# Shaping a minibinder for a YgjP-like metallopeptidase domain

The target is a YgjP-like metallopeptidase domain-containing protein from Methanomicrobia.

Target sequence: MHQLVLIDEGKPLRLYRSSFEMNRACVGRGRETFIRWYREHARTILENRINRYKDRFAVQPTDLKVLDLKYRWGSCSQDGTLNFHWKTILAPMTVVDYIVVHEMAHLIEHNHTPEFWDLVGTVLSDYEKRKEWLERNGKYLDI

Starting binder, 83 residues: MSEEKKELLKEVISPLKFLSITHKERKEAEKFSGDDDDDDEDNKYFREDAAFAFAFASALAAELFGEDSEETKSIVKKFSKLV

Predicted starting complex, target first:
Amino acid sequence: MHQLVLIDEGKPLRLYRSSFEMNRACVGRGRETFIRWYREHARTILENRINRYKDRFAVQPTDLKVLDLKYRWGSCSQDGTLNFHWKTILAPMTVVDYIVVHEMAHLIEHNHTPEFWDLVGTVLSDYEKRKEWLERNGKYLDI
Amino acid sequence: MSEEKKELLKEVISPLKFLSITHKERKEAEKFSGDDDDDDEDNKYFREDAAFAFAFASALAAELFGEDSEETKSIVKKFSKLV
């Protein structure tokens, strides 16, 4: 079990020597600090997952945005920007990977055609189980 | 100001509730790594997203209700297993 220690300087949160260290000022600045941390944290994770799969796609994304998307986990804009809801990273990483691959596949196949799903399945052979998890559990997030 | 922070506490708890409710299903999802050589290192031992929400909620509840309050103790008891 990790203990929480409040510190006066440094990162909003880190794990150090079996303790969580949280910057005291982070809580004091309120909602803006909370949301900013999550957007930055999610961007880092999602960027790493995109990099994991980018060589599996002939077309690369032009940008990555982490947003408070309405009614969805992610999207792919016509200019090649991948957009993700910051809450996406709360899913198991295997499901996050599915969401990422799903949006990256839209760089090539705009619609959910059989060709789209063939592409997703080539990258993630078990994508259907990951999709099922999201369908069953996504309702517990306020998206 | 106190009301604003109470609303923030509800928002901060939402990730924790999701993680708690889906705990069993998350364990099942960890078995989907058949075509992945490696488990994701970001989620293997330490969920930084869960820890941040837990630490933030705990600190905020302590400020609002007191470190020894029933409200603060409830948050710690309910969500400490996530971190």
């Amino acid at each position: 079990m990790h203990q929480l220690v409040l510190i006066d300087e440094g990162k909003p949160l880190r794990l150090y020597r079996s303790s969580f260290e949280m910057n005291r000022a982070c809580v004091g600045r309120g909602r803006e600090t909370f949301i900013r941390w999550y957007r930055e944290h999610a961007r880092t994770i999602l960027e790493n997952r995109i990099n994991r799969y980018k060589d599996r796609f002939a077309v690369q994304p032009t940008d990555l945005k982490v947003l408070d998307l309405k009614y969805r986990w992610g999207s792919c804009s016509q200019d090649g920007t991948l957009n993700f809801h910051w809450k996406t990273i709360l899913a198991p990483m295997t499901v996050v990977d599915y969401i990422v691959v799903h949006e990256m596949a839209h760089l090539i196949e705009h619609n959910h055609t059989p060709e789209f799903w063939d592409l997703v399945g080539t990258v993630l052979s078990d994508y259907e189980k990951r999709k099922e998890w999201l369908e069953r559990n996504g309702k517990y997030l306020d998206i | 100001m106190s009301e604003e922070k109470k609303e923030l506490l509800k928002e901060v708890i939402s990730p924790l509730k999701f993680l708690s409710i889906t705990h069993k299903e998350r364990k099942e999802a960890e078995k989907f790594s058949g075509d992945d050589d490696d488990d994701d290192e970001d989620n293997k031992y330490f969920r930084e997203d869960a820890a941040f929400a837990f630490a933030f909620a705990s600190a905020l509840a302590a400020e609002l209700f007191g470190e020894d309050s029933e409200e603060t103790k409830s948050i710690v008891k309910k969500f400490s297993k996530l971190v």

The starting binder lays two helices across the target. The first runs from target R31 past L90 to W133 and Y140, while the second covers a largely hydrophobic patch around target M22, F34, W37 and Y38.

Every structure and binding outcome here is computed, not measured. Each variant is compared with the baseline, the best design so far, and all substitutions are in the binder.

## 1. Positions 8, 52 and 54

What follows from changing L to F at position 8, F to V at 52 and F to L at 54? The variant is predicted to bind far more weakly. Binder F52 had nestled against target M22, F34, W37 and Y38, and valine offers less surface. The variant has no reliable pose, however, so the cause is uncertain.

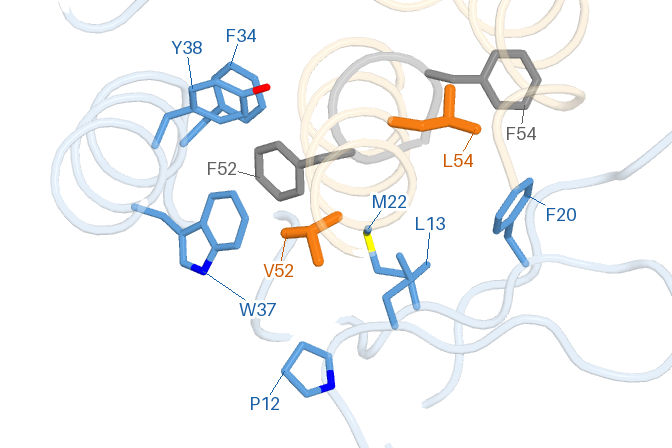
F to V at 52 and F to L at 54 near target F34, W37 and Y38, with old side chains gray, new ones orange and target residues blue. These views use one predicted model apiece and draw its polar contacts as dashes; a bond that most other predictions lack is treated as absent in the text.

## 2. Positions 53 and 56

How do A to D at position 53 and F to Q at 56 fare? They are predicted to impair binding severely. No dependable pose emerges, but binder F56 had covered target M22, V27 and F34, and A53 had grazed F34 and Y38. Polar groups may suit this greasy patch poorly.

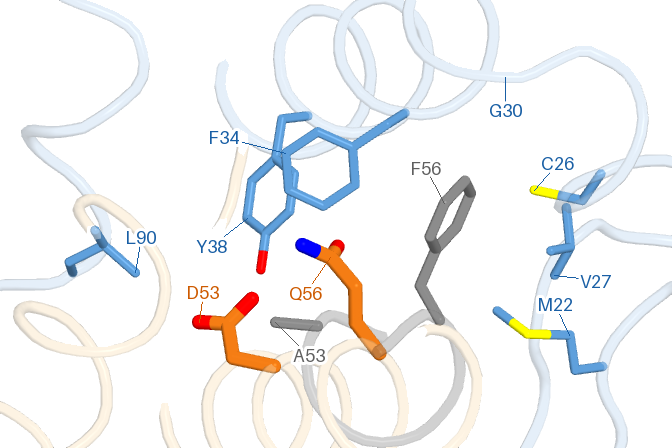
A to D at 53 and F to Q at 56, laid onto the earlier pose, near target M22, F34 and Y38.

## 3. Positions 38 and 52

What about D to E at position 38 with F to V at 52? This pair is predicted to bind more weakly. The longer binder E38 forms salt bridges with target R49 and R52. Binder V52 keeps target W37 and Y38 and gains F20, but loses L13, M22, C26 and F34, which may outweigh the new charge pairing.

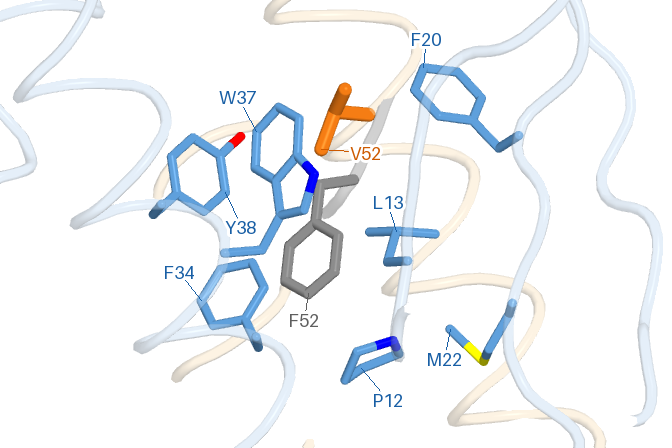
F to V at 52 among target M22, F34, W37 and Y38.

## 4. Positions 8 and 56

What happens with L to F at position 8 and F to Q at 56? Binding is predicted to be much weaker. Binder L8 had rested on target G30 and R31, but the new pose is too uncertain to read. As in variant 2, losing the ring at 56 is a plausible cause.

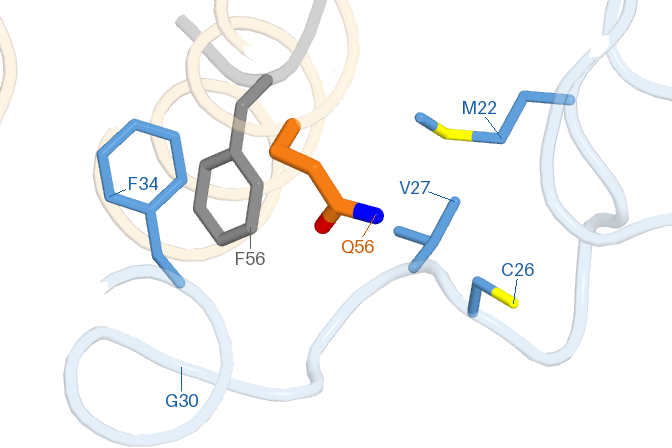
F to Q at 56 near target M22, V27 and F34.

## 5. Positions 53 and 63

How does the binder take A to V at position 53 and E to R at 63? It is predicted to bind far more weakly. Binder A53 only brushed target F34 and Y38, and E63 hardly reached target V27. Valine might crowd the interface, but without a trustworthy pose the contacts cannot explain the result.

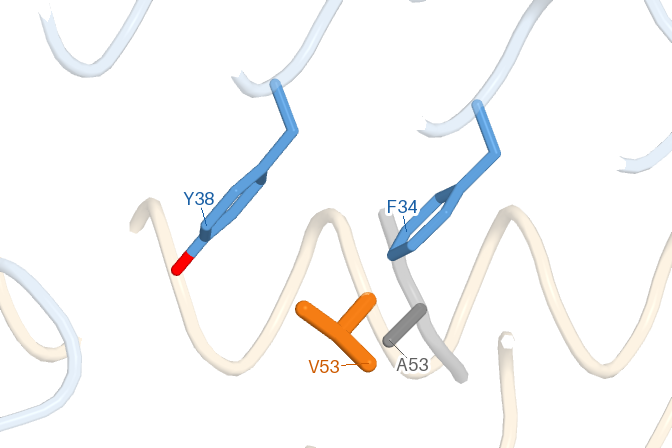
A to V at 53 beside target F34 and Y38.

## 6. Positions 49, 52 and 56

What comes of D to H at position 49, F to V at 52 and F to Q at 56? Together they are predicted to impair binding greatly. The binder gives up both rings facing target F34, along with the aspartate against target Y38 and L90. No convincing pose remains to separate these effects.

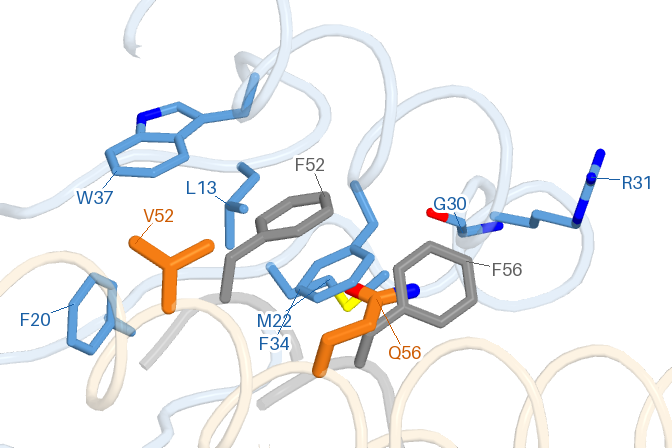
F to V at 52 and F to Q at 56 near target M22, F34 and W37.

## 7. Positions 8, 15 and 52

What happens with L to F at position 8, P to M at 15 and F to V at 52? The variant is predicted to bind more tightly and becomes the baseline. Binder F8 adds target F34 to its contacts, and V52 holds target L13, F34, W37 and Y38. Where binder P15 met only target L90, methionine also reaches F34, Y38, W86 and K87.

Methionine fills space and suits a helix better than proline. Since the other two substitutions also appear in weaker variants, it is a likely contributor, though never tested alone.

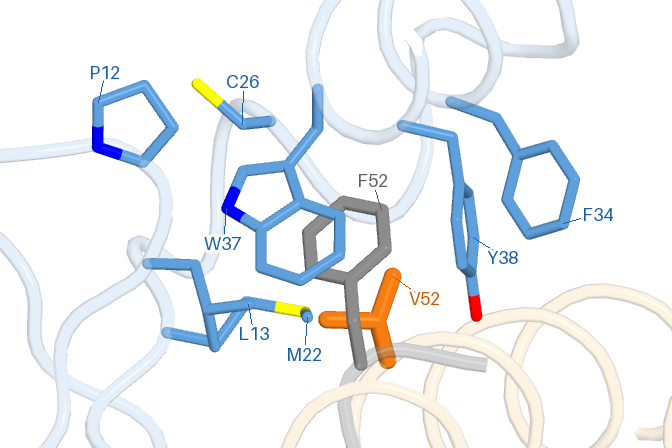
F to V at 52 against target L13, F34, W37 and Y38.

## 8. Positions 11, 32 and 42

Where do E to Y at position 11, F to I at 32 and D to P at 42 lead? They are predicted to impair binding sharply. Binder Y11 touches target W86 and K87 but forfeits glutamate's salt bridges to R31 and K87. Binder P42 still meets target M93, yet may strain its helix. Position 32 had little contact to lose.

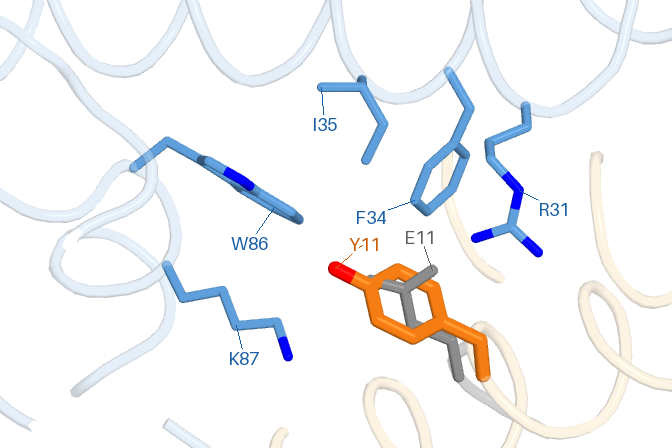
E to Y at 11 near target R31, W86 and K87.

## 9. Positions 32 and 42

And F to M at position 32 with D to N at 42? Predicted binding is essentially unchanged, so the baseline stays. Binder position 32 loses only a glancing touch on target D126 and K129. Binder N42 meets target M93 as aspartate did, suggesting that the charge is dispensable.

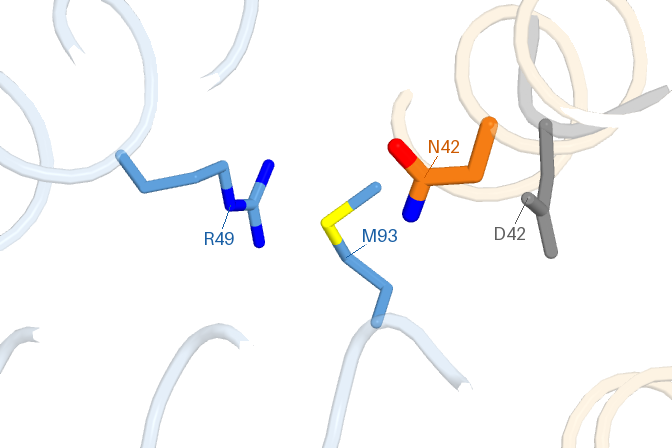
D to N at 42 near target R49 and M93.

## 10. Positions 47, 52 and 56

What do R to L at position 47, V to L at 52 and F to P at 56 do? The result is predicted to bind much more weakly. Binder position 47 lets go of target H2, 52 trades target L13, F34 and Y38 for F20, and 56 loses target M22. Proline also lacks the backbone NH that a helix needs.

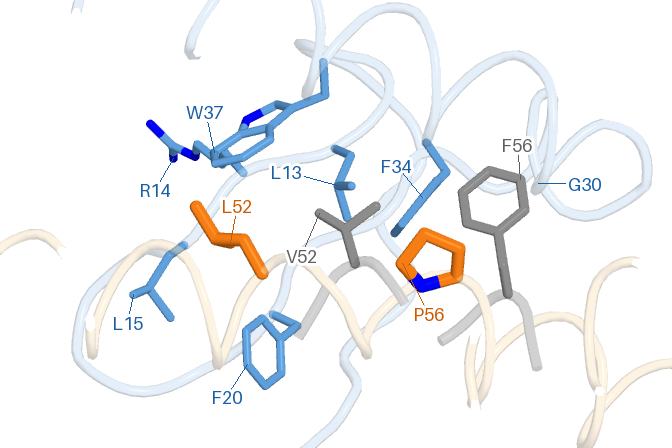
V to L at 52 and F to P at 56 near target F20, F34 and W37.

## 11. Positions 8 and 14

How do F to A at position 8 and S to V at 14 play out? They are predicted to impair binding heavily. Binder A8 keeps target R31 but falls short of G30 and F34. Valine at 14 lacks the hydroxyl that hydrogen-bonded to the backbone of target Y140. Either loss could matter.

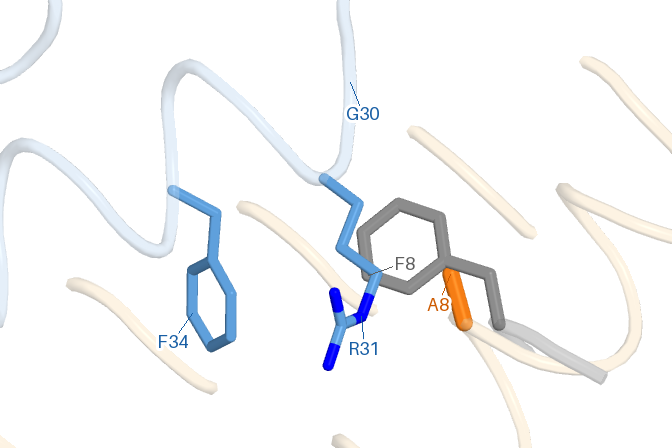
F to A at 8 near target G30, R31 and F34.

## 12. Positions 8 and 48

What if F goes to E at position 8 and E to T at 48? Far weaker binding is predicted. Binder E8 touches target R31 without a salt bridge and, like alanine, loses G30 and F34, hinting that hydrophobic bulk matters here. Binder T48 leaves target H41 for L13 and W37.

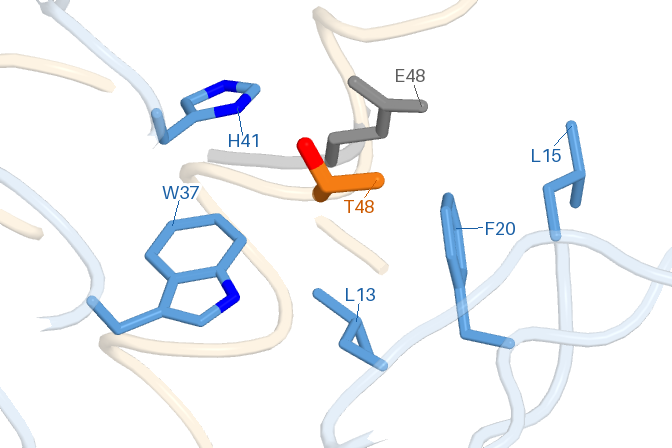
E to T at 48 among target L13, W37 and H41.

## 13. Positions 18, 48 and 52

What is the effect of F to L at position 18, E to R at 48 and V to L at 52? The variant is predicted to bind more weakly. Binder L18 keeps target L90, W133 and L141, but exchanges A91 and N137 for Y140. Binder R48 and L52 add target L15 and F20, respectively, so the contacts offer no clear explanation.

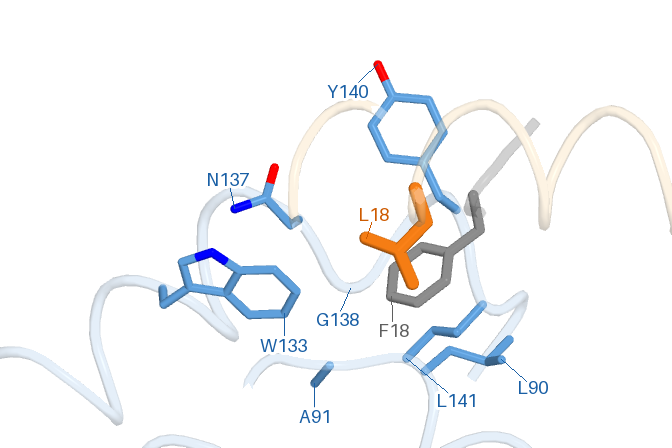
F to L at 18 among target L90, W133, Y140 and L141.

## 14. Positions 21, 26 and 49

What about I to V at position 21, R to F at 26 and D to E at 49? The variant is predicted to bind about as well, and the baseline stands. Binder E49 preserves the hydrogen bonds to target Y38 and H41, which may explain the tolerance. Binder V21 shifts from target Y140 to W133 and N137, while position 26 releases target P92.

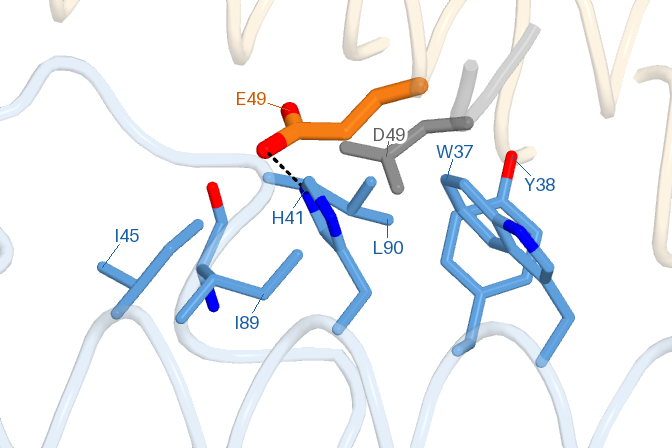
D to E at 49 near target Y38, H41, I89 and L90.

## 15. Positions 12, 53 and 56

What follows from V to Y at position 12, A to K at 53 and F to Y at 56? These are predicted to impair binding drastically. The binder adopts a different pose: positions 12 and 53 leave target F34 and Y38 for the region around P92, and 56 moves to target I143. The larger side chains probably cannot fit the original arrangement.

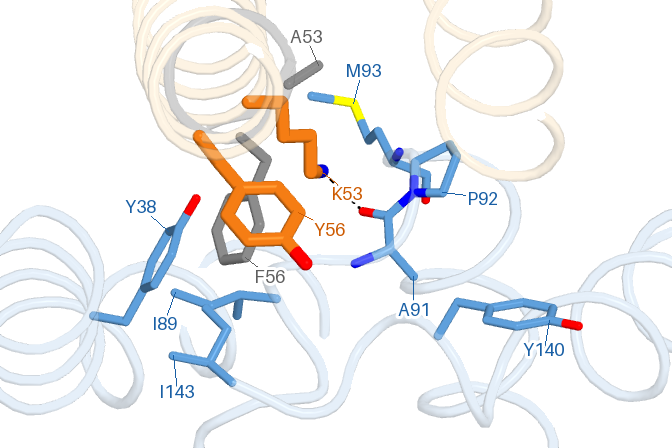
A to K at 53 and F to Y at 56, with the old binder laid onto the new pose, near target A91, P92 and I143.

## 16. Positions 38 and 83

How do D to E at position 38 and V to F at 83 compare? Predicted binding holds level, and neither is carried forward. Binder E38 pairs with target R49 and R52, as aspartate did. Binder F83 adds target L4 and F20, but A55 loses that same L4, perhaps offsetting the gain.

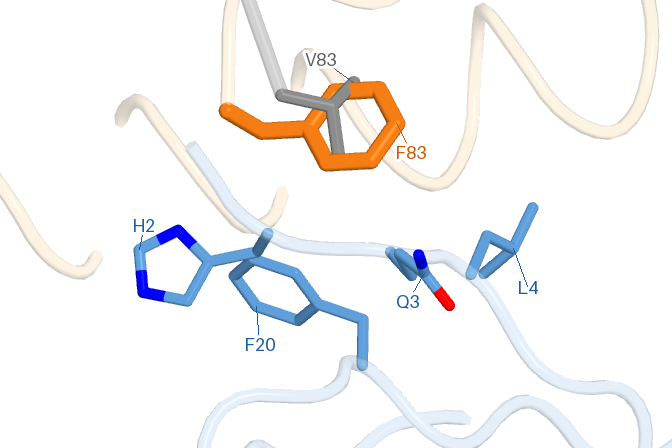
V to F at 83 beside target H2, L4 and F20.

## 17. Positions 14 and 48

What happens with S to K at position 14 and E to G at 48? The binder is predicted to bind far more weakly. Its K14 gains a salt bridge to target D142 but loses the hydrogen bond to the Y140 backbone. Glycine at 48 gives up target H41 and may loosen the helix.

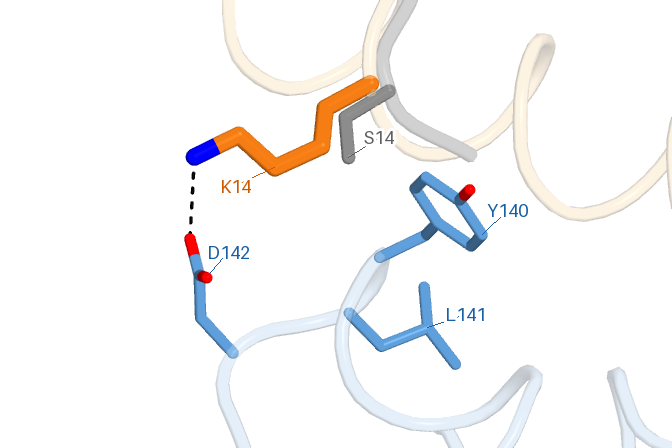
S to K at 14 beside target Y140, L141 and D142.

## 18. Positions 29 and 58

What do A to Q at position 29 and S to T at 58 bring? They are predicted to improve binding, and the baseline now includes both. Binder A29 scarcely reached target T94, whereas the longer, polar glutamine hydrogen-bonds to it. Position 58 has no lasting target contact before or after, making glutamine the likelier contributor.

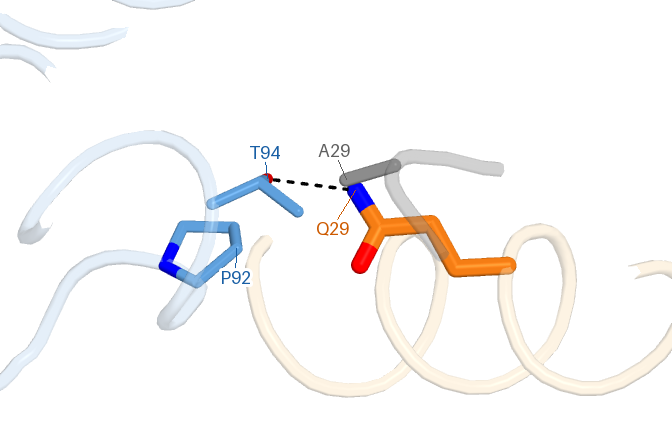
A to Q at 29, with the old binder laid onto the new pose, near target P92 and T94.

## 19. Positions 5 and 49

What comes of K to A at position 5 and D to H at 49? The variant is predicted to bind much more weakly. Binder position 5 makes no steady contact either way. Binder H49 adds target W37 and I89 but loses the hydrogen bond to H41, which both aspartate and glutamate make, so an acidic group may fit better.

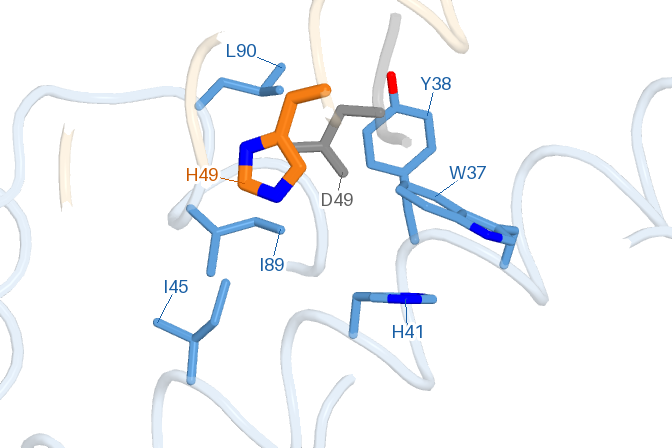
D to H at 49 among target W37, Y38, H41 and L90.

## What this target asks of a binder

The best design is variant 18, predicted to bind far more tightly than the start. It carries L to F at position 8, P to M at 15, A to Q at 29, F to V at 52 and S to T at 58.

Final sequence: MSEEKKEFLKEVISMLKFLSITHKERKEQEKFSGDDDDDDEDNKYFREDAAVAFAFATALAAELFGEDSEETKSIVKKFSKLV

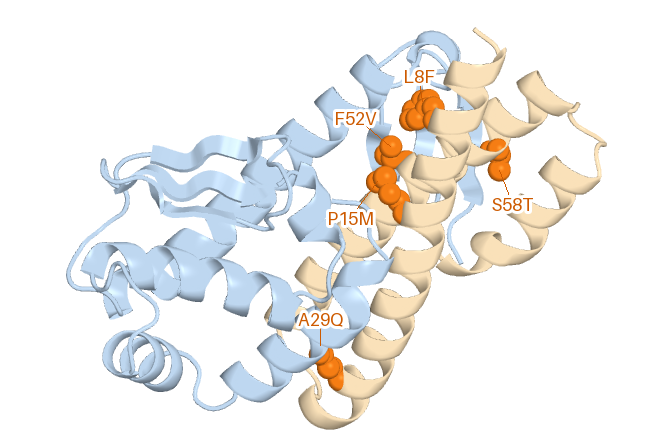
The final complex, with the target pale blue, the binder pale orange and side chains that differ from the start as orange spheres.

Substitutions came in groups, so the lessons for single positions are inferences. The predictions favor a hydrophobic cluster around target F34 and Y38, built from binder F8, V12, M15, V52 and F56, with a small alanine at 53. Valine at 52 is favored only in company with F8 and M15. Binder F18 extends the nonpolar surface to target L90 and W133.

Around this core, the predictions favor well-placed polar groups: binder E11 for target R31 and K87, S14 for the target Y140 backbone, Q29 for target T94, and acids at 38 and 49 for target R52 and H41, respectively. They disfavor small or charged residues at 8, larger ones at 53, histidine at 49, loss of phenylalanine at 56, and new proline or glycine within the helices.